# Tuning a minibinder against an NTF2 family protein

The starting design is a helical minibinder of 70 residues that rests mainly through its third helix on the target, a nuclear transport factor 2 (NTF2) family protein from Actinomycetes. All structures and binding effects described here are computed, not measured.

Target sequence: MTSDFIDSCRWHRETSGMNDQNKNDQNKKLVHEVVTQFVGRGNLDVVESLLREDFVDHAADVPHTNRADWITAFRNYPLHEMRMEISRLFAEGDYVTMLSRRWVPGGALIAVADVFRIQDDLIAEHWEVVQPLQESDDNPFALL

Starting binder: MKTLKEYIEENPFTEEQLKQLEKMEKAVKEEGMNARGISFQLKNYFPEAKIHSELFAIFKELKKEAKAKQ

The predicted pose of the binder on its target:
């Protein structure tokens, strides 16, 4: 093991990757804030303020939903009762990907993949893929 | 063609699922629930793919009817 090789790789990565790492960390923080205001709190006014005015949501069966309609979609959903476990949060470029499992009373446990595009420190675009798992009468996260 | 009521009579839903369908029907007719909300709630409360797909079509029709009355 040569320390010179390791130092050379460390210097190159520190110089070229520092701004990318800061951007990724900031983008992850934004997505985490959006999700924590949404799940369990239902603070839709705060969530809307973190979305761009030109925000667009995509689901496979509803491929284009603007900001106002996306916020409206969740006014009748029990967000304050929703529980979630985040499995992974990845950032690269302008994108953050989140893998999670979510649940509400009376519903199935669902696995969700979310992709967010960030622009000017706000959420600009979102994609959602949902895979229902098994129905659960009880909170599957109660022992966590 | 097939109404929500007729569909409910043909399929075995739990008491909780029936309450959820009543809430969604009211929300579509009276509270402006949109297709995005319908889609997400159906995926969570009615996870079987055939049931989800058939209910989605029924609720989209209810949404069209509610919009036409405005």
């Amino acid at each position: 093991m040569t320390s010179d090789f390791i130092d050379s790789c460390r210097w190159h990565r520190e110089t070229s990757g520092m701004n990318d790492q800061n951007k990724n960390d900031q983008n992850k923080k934004l997505v985490h804030e959006v999700v924590t205001q949404f799940v369990g709190r239902g603070n839709l006014d705060v969530v809307e303020s973190l979305l761009r005015e030109d925000f667009v949501d995509h689901a496979a069966d509803v491929p284009h939903t603007n900001r106002a309609d996306w916020i409206t979609a969740f006014r009748n959903y029990p967000l304050h009762e929703m529980r979630m476990e985040i499995s992974r949060l990845f950032a690269e470029g302008d994108y953050v990907t989140m893998l999670s499992r979510r649940w509400v009373p009376g519903g199935a446990l669902i696995a969700v993949a979310d992709v967010f595009r960030i622009q000017d420190d706000l959420i600009a675009e979102h994609w959602e893929v949902v895979q229902p798992l098994q129905e659960s009468d009880d909170n599957p996260f109660a022992l966590l | 063609m097939k109404t929500l009521k007729e569909y409910i009579e043909e399929n075995p839903f739990t008491e909780e699922q029936l309450k959820q369908l009543e809430k969604m029907e009211k929300a579509v007719k009276e509270e402006g629930m949109n297709a995005r909300g319908i889609s997400f709630q159906l995926k969570n409360y009615f996870p079987e793919a055939k049931i989800h797909s058939e209910l989605f079509a029924i609720f989209k029709e209810l949404k069209k009817e509610a919009k036409a009355k405005q």

On binder helix 3, R36 forms salt bridges with target D57 and E128, while S39 and K43 engage target D61. Binder F40 sits among target F74, Y77 and M82, and binder Q41, N44 and Y45 gather around target Y77. Binder N34 and P47 make further contacts from the flanking loops.

Each candidate carries mutations in the template, meaning the best binder so far, which is initially the starting design.

## 1. E16Q and G37N

With E16Q and G37N, predicted affinity falls sharply. In the template, binder E16 only brushes target G106, and G37 grazes target A73. The candidate cannot be placed reliably on the target. Asparagine may crowd a spot that suits glycine, but its effect cannot be separated from that of E16Q.

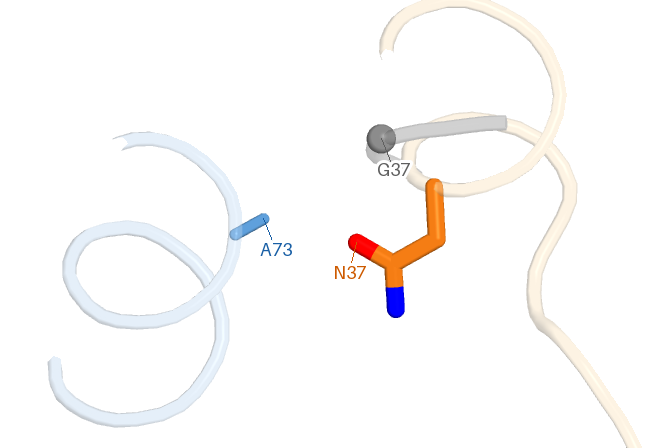
G37N beside target A73, with the old residue in gray, the new one in orange and target residues in blue. Throughout, dashed lines are the polar contacts of just the one model drawn; the text follows the consensus of the predictions, so the two can differ.

## 2. F40Y

F40Y leaves predicted affinity about the same. Tyrosine keeps target F74 and Y77 and trades M82 for I110, E128 and V130, while binder Y45 loses its contact with target Y77. The site appears to accept either aromatic ring. The template retains F40.

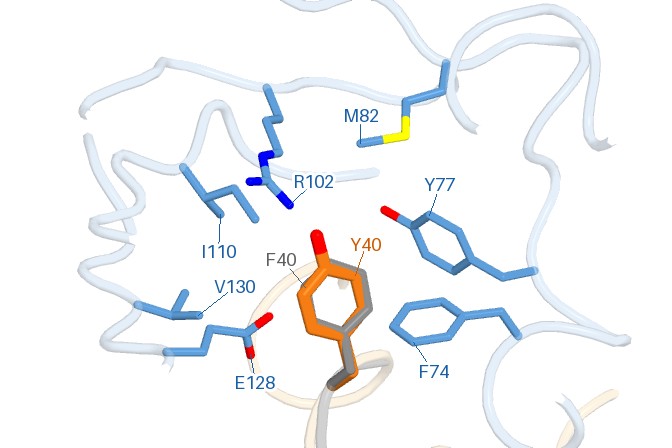
F40Y among target F74, Y77, M82, I110, E128 and V130.

## 3. K43M and P47Y

The K43M, P47Y candidate is a poorer predicted binder. Methionine lies against target E128 and V130 but gives up lysine's salt bridge to target D61. Tyrosine keeps proline's partners, reaches target I110 and hydrogen-bonds to the target A108 backbone, while binder N44 loses its own backbone bond there. The lost polar links may outweigh the added packing.

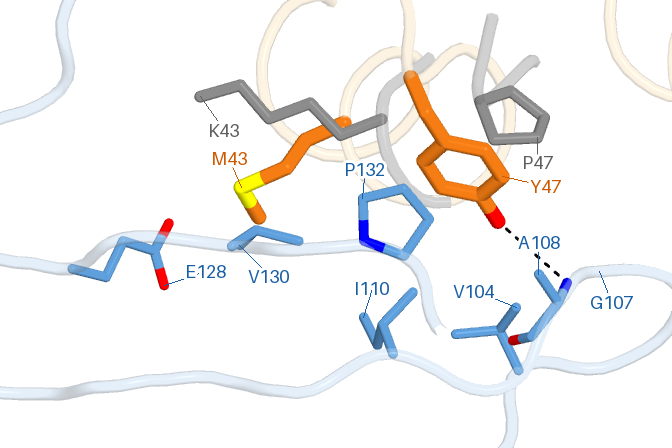
P47Y and K43M with target A108, I110, E128, V130 and P132.

## 4. R36E and F40I

R36E and F40I make the modelled interaction much weaker, and no dependable pose emerges. Glutamate puts a negative charge where arginine pairs with target D57 and E128, and isoleucine removes the ring beside target F74 and Y77. Either change could be responsible.

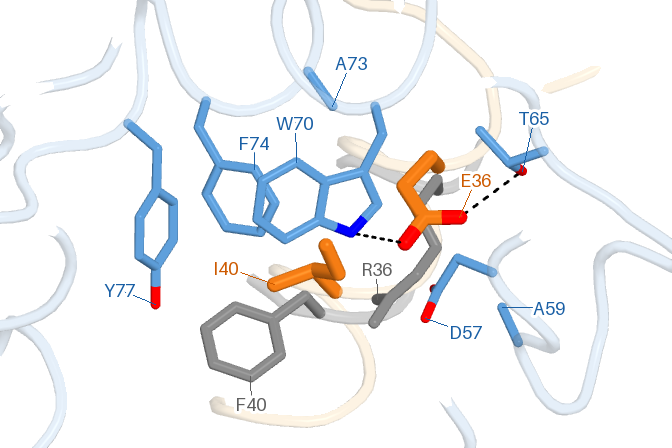
R36E and F40I near target D57, A59, T65, A73, F74 and Y77.

## 5. A27E and F40K

Predicted affinity is far lower with A27E and F40K, and the binder's placement becomes uncertain. Binder A27 has no stable target contact, whereas F40 occupies a hydrophobic site. The cost of burying a charged lysine there is the likelier cause, although the pair does not isolate it.

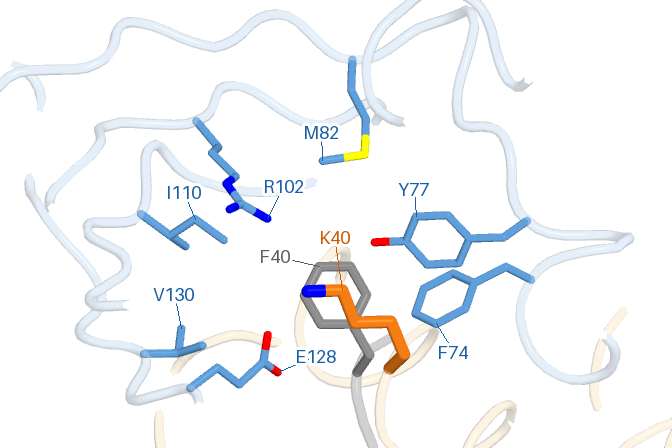
F40K among target F74, Y77, M82, I110 and E128.

## 6. G37K and P47V

Combining G37K with P47V gives a much poorer predicted binder, with no convincing bound arrangement. Lysine adds bulk near target A73, and valine replaces the proline that rests on target A108 and P132. As in candidate 1, a lack of room at binder position 37 is plausible but unproven.

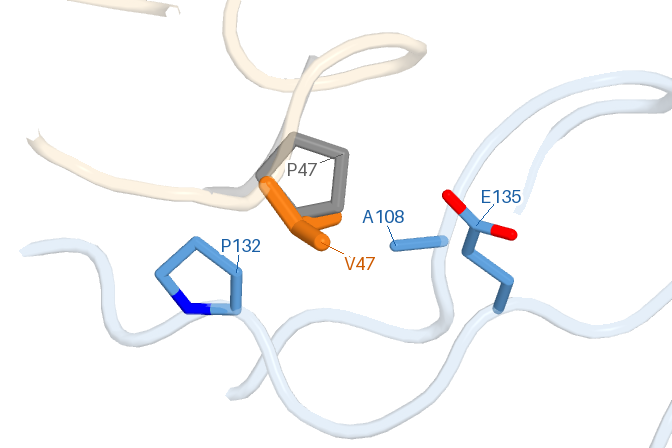
P47V, overlaid on the template's pose, with target A108, P132 and E135.

## 7. R36E

R36E alone makes predicted affinity fall steeply and leaves no reliable pose. The template's arginine runs past target A59, V62, T65 and A73 and pairs with D57 and E128. Glutamate is shorter and would be expected to repel both acids. This mutation is enough to produce a loss like that of candidate 4.

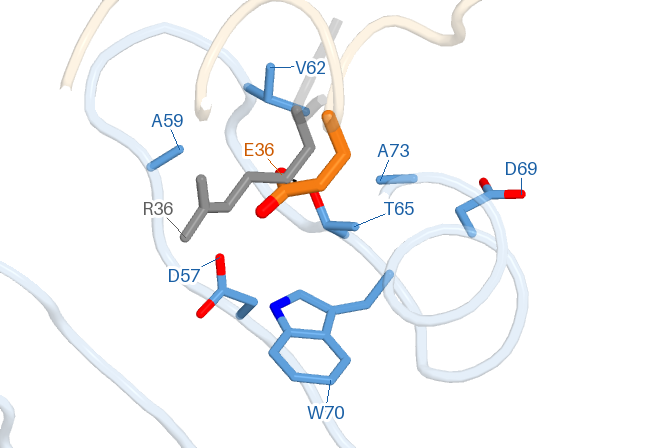
R36E with target D57, A59, V62, T65 and A73.

## 8. N34R and H52E

The modelled interaction gets far weaker with N34R and H52E, and the complex is poorly defined. Binder N34 normally hydrogen-bonds to the backbone of target D69, a geometry the longer arginine may not reproduce. Binder H52 lies just within reach of target D61, so glutamate there could add repulsion.

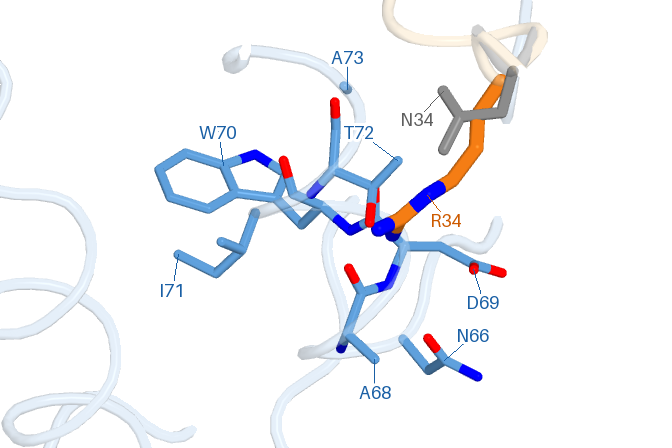
N34R, superimposed on the template's pose, near target D69, W70, T72 and A73.

## 9. F40K and F56M

F40K with F56M yields a far poorer predicted binder that lacks a settled pose. Charge again enters the hydrophobic site, and the ring that covers target D61 and V62 becomes a flexible methionine. The resemblance to candidate 5 points toward F40K without clearing F56M.

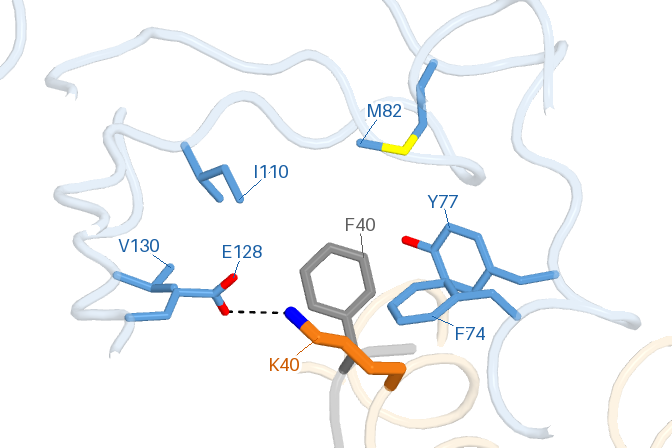
F40K with target F74, Y77, M82, I110, E128 and V130.

## 10. N34R and A35G

Predicted affinity falls a long way with N34R and A35G, and the docking is uncertain. Besides replacing the asparagine bonded to target D69, the pair removes a methyl group that touches target V62. Glycine may also loosen the start of binder helix 3.

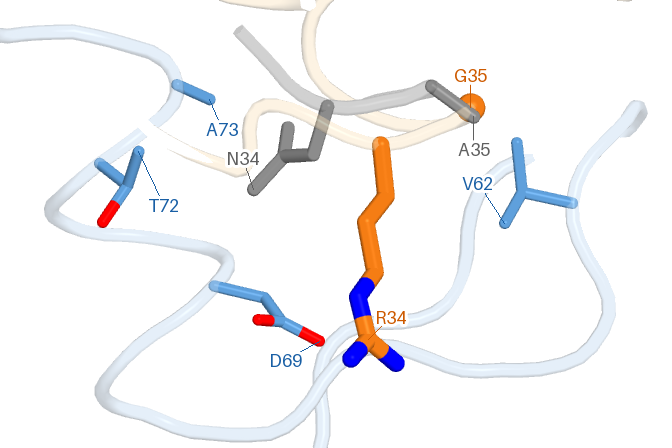
N34R and A35G beside target V62, D69, T72 and A73.

## 11. F40L and P47T

With F40L and P47T, predicted affinity is much lower. Leucine keeps target F74 and Y77 but misses M82, and threonine keeps target P132 but misses A108. Binder E31, N34 and K43 also lose contact with target N76, A73 and V130, respectively. This widespread thinning suggests a looser fit, to which either mutation may contribute.

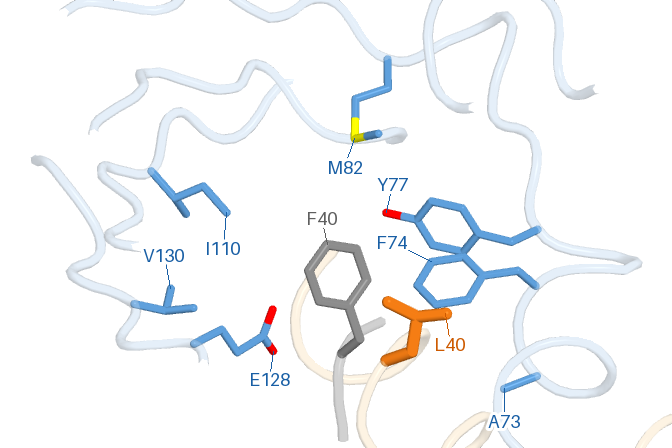
F40L among target A73, F74, Y77 and M82.

## 12. N44H

N44H makes no appreciable difference to predicted affinity. Histidine preserves the hydrogen bond to target Y77 and the backbone bond to target A108, and adds packing against target Y77, R102, V104 and I110. Binder F40 and Y45 lose target M82 and Y77, respectively, perhaps cancelling the gain. The template is unchanged.

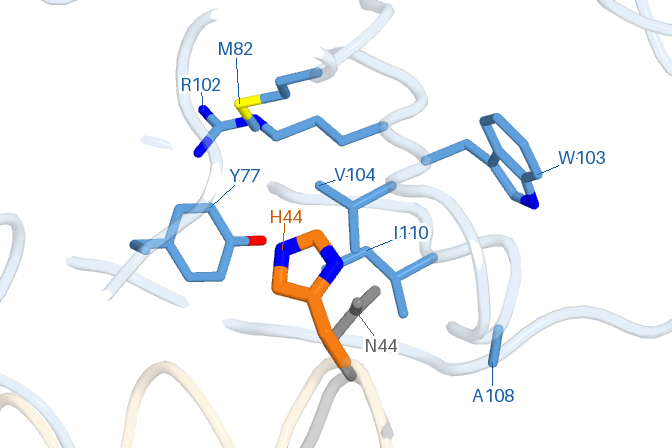
N44H with target Y77, R102, V104, A108 and I110.

## 13. E16D and K43R

The modelled interaction holds about level with E16D and K43R. Aspartate settles against target G106. Arginine shifts the salt bridge from target D61 to E128 but approaches the positive charge of target R102, so attraction and repulsion may offset each other. Neither mutation is kept.

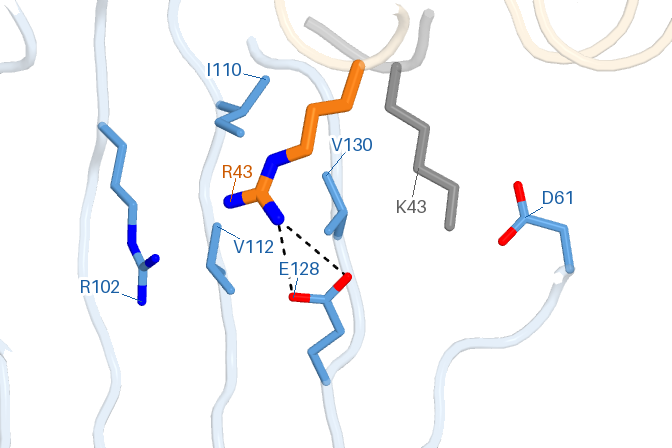
K43R near target D61, R102, I110, E128 and V130.

## 14. N34I and N44G

N34I and N44G produce a much poorer predicted binder with no trustworthy placement. Isoleucine's side chain cannot hydrogen-bond to target D69, and glycine offers target Y77 no side chain at all. Both losses could matter, as could the greater flexibility of glycine within a helix.

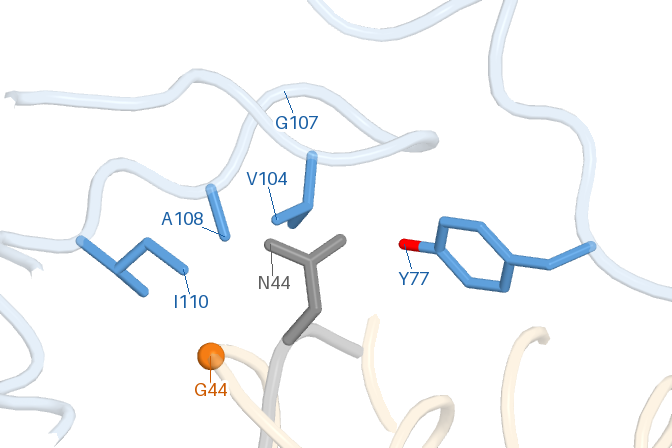
N44G with target Y77, V104, G107, A108 and I110.

## 15. E31D and N34F

Predicted affinity falls markedly with E31D and N34F, leaving the pose unresolved. Shortening binder E31 may break its hydrogen bond to target N76, while phenylalanine puts a bulky nonpolar ring beside target D69 and A73. Replacements of binder N34 repeatedly accompany large losses, though always alongside another mutation.

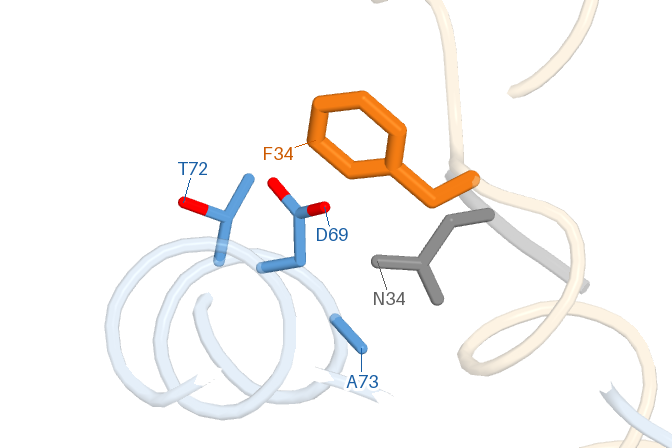
N34F beside target D69, T72 and A73.

## 16. N44L

With N44L, predicted affinity rises. Leucine gives up the hydrogen bond to target Y77 and instead nestles against target Y77 and M82, keeping the backbone bond to target A108. Binder Y45 now hydrogen-bonds to target Y77. A nonpolar side chain seems to suit this hydrophobic patch better than asparagine or histidine, with a neighbour taking over the polar role. This candidate becomes the template.

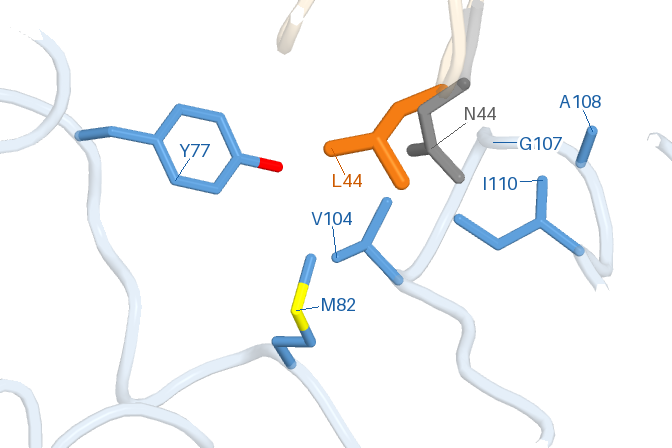
N44L among target Y77, M82, V104 and A108.

## 17. L44E and P47E

L44E and P47E make the modelled interaction far weaker than the new template's, and no clear pose remains. Binder L44 covers target Y77 and M82, and P47 covers target A108 and P132. Glutamates would probably shed water against these largely nonpolar surfaces with little compensation.

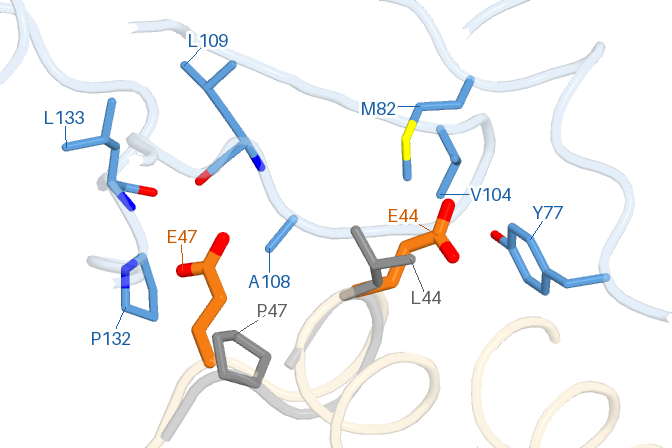
L44E and P47E, overlaid on the template's pose, with target Y77, M82, A108 and P132.

## 18. F40H

The F40H candidate is a far poorer predicted binder. Histidine keeps target F74 and Y77, reaches V130 and hydrogen-bonds to Y77 and E128, but loses L79 and M82. Binder Y45 also lets go of target Y77. Since tyrosine is tolerated in candidate 2 without touching target M82, the likelier problem is histidine's smaller, more polar ring.

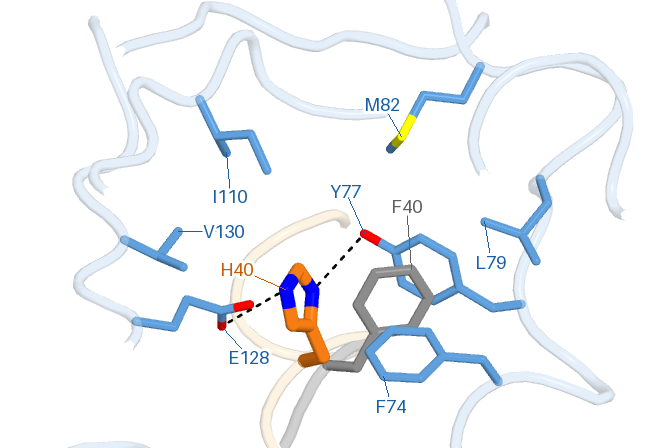
F40H with target F74, Y77, L79, M82, E128 and V130.

## 19. E16A and S53K

Predicted affinity is higher with E16A and S53K. Alanine rests against target G106, which glutamate only skims, and binder P47 gains target I110. Binder position 53 makes no stable target contact before or after. Alanine and lysine both suit helices, which may help, but the contacts do not reveal which mutation matters. Both join the template.

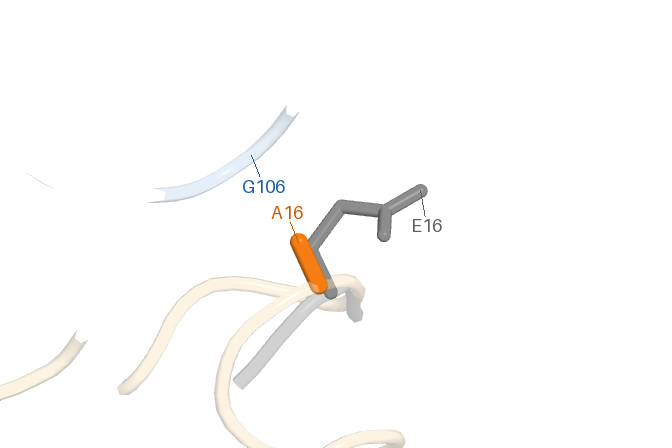
E16A beside target G106.

## The resulting design

Candidate 19, carrying E16A, N44L and S53K, is the best overall. It is a better predicted binder than the starting design, and its interface is modelled with confidence.

Final binder: MKTLKEYIEENPFTEAQLKQLEKMEKAVKEEGMNARGISFQLKLYFPEAKIHKELFAIFKELKKEAKAKQ

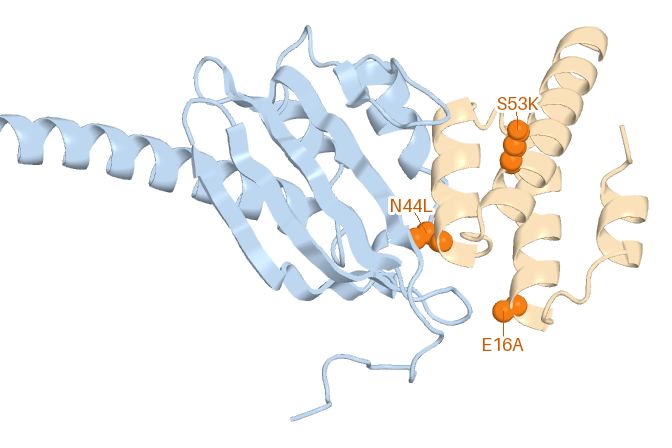
The whole final complex, with the target in pale blue, the binder in pale orange and the E16A, N44L and S53K side chains as orange spheres.

## What this target wants from a binder

The predictions favor an interface built on binder helix 3. Arginine at 36 pairs with target D57 and E128. Phenylalanine or tyrosine at 40 supplies a large aromatic ring against target F74 and Y77. Leucine at 44 extends the hydrophobic contact while its backbone bonds to target A108, and binder Y45 provides a hydrogen bond to target Y77.

Around this core, the favored design has binder S39 and H52 hydrogen-bonding to target D61, with binder F56 alongside. Evidence from paired mutations more tentatively favors keeping the binder's short polar N34, tiny G37 and compact P47, and adding A16 together with K53.

The predictions argue most directly against glutamate at binder position 36 and histidine at 40. Less directly, they disfavor aliphatic replacements at 40, bulk at 34 or 37, and charge at 40, 44 or 47, where the target presents mostly nonpolar surface.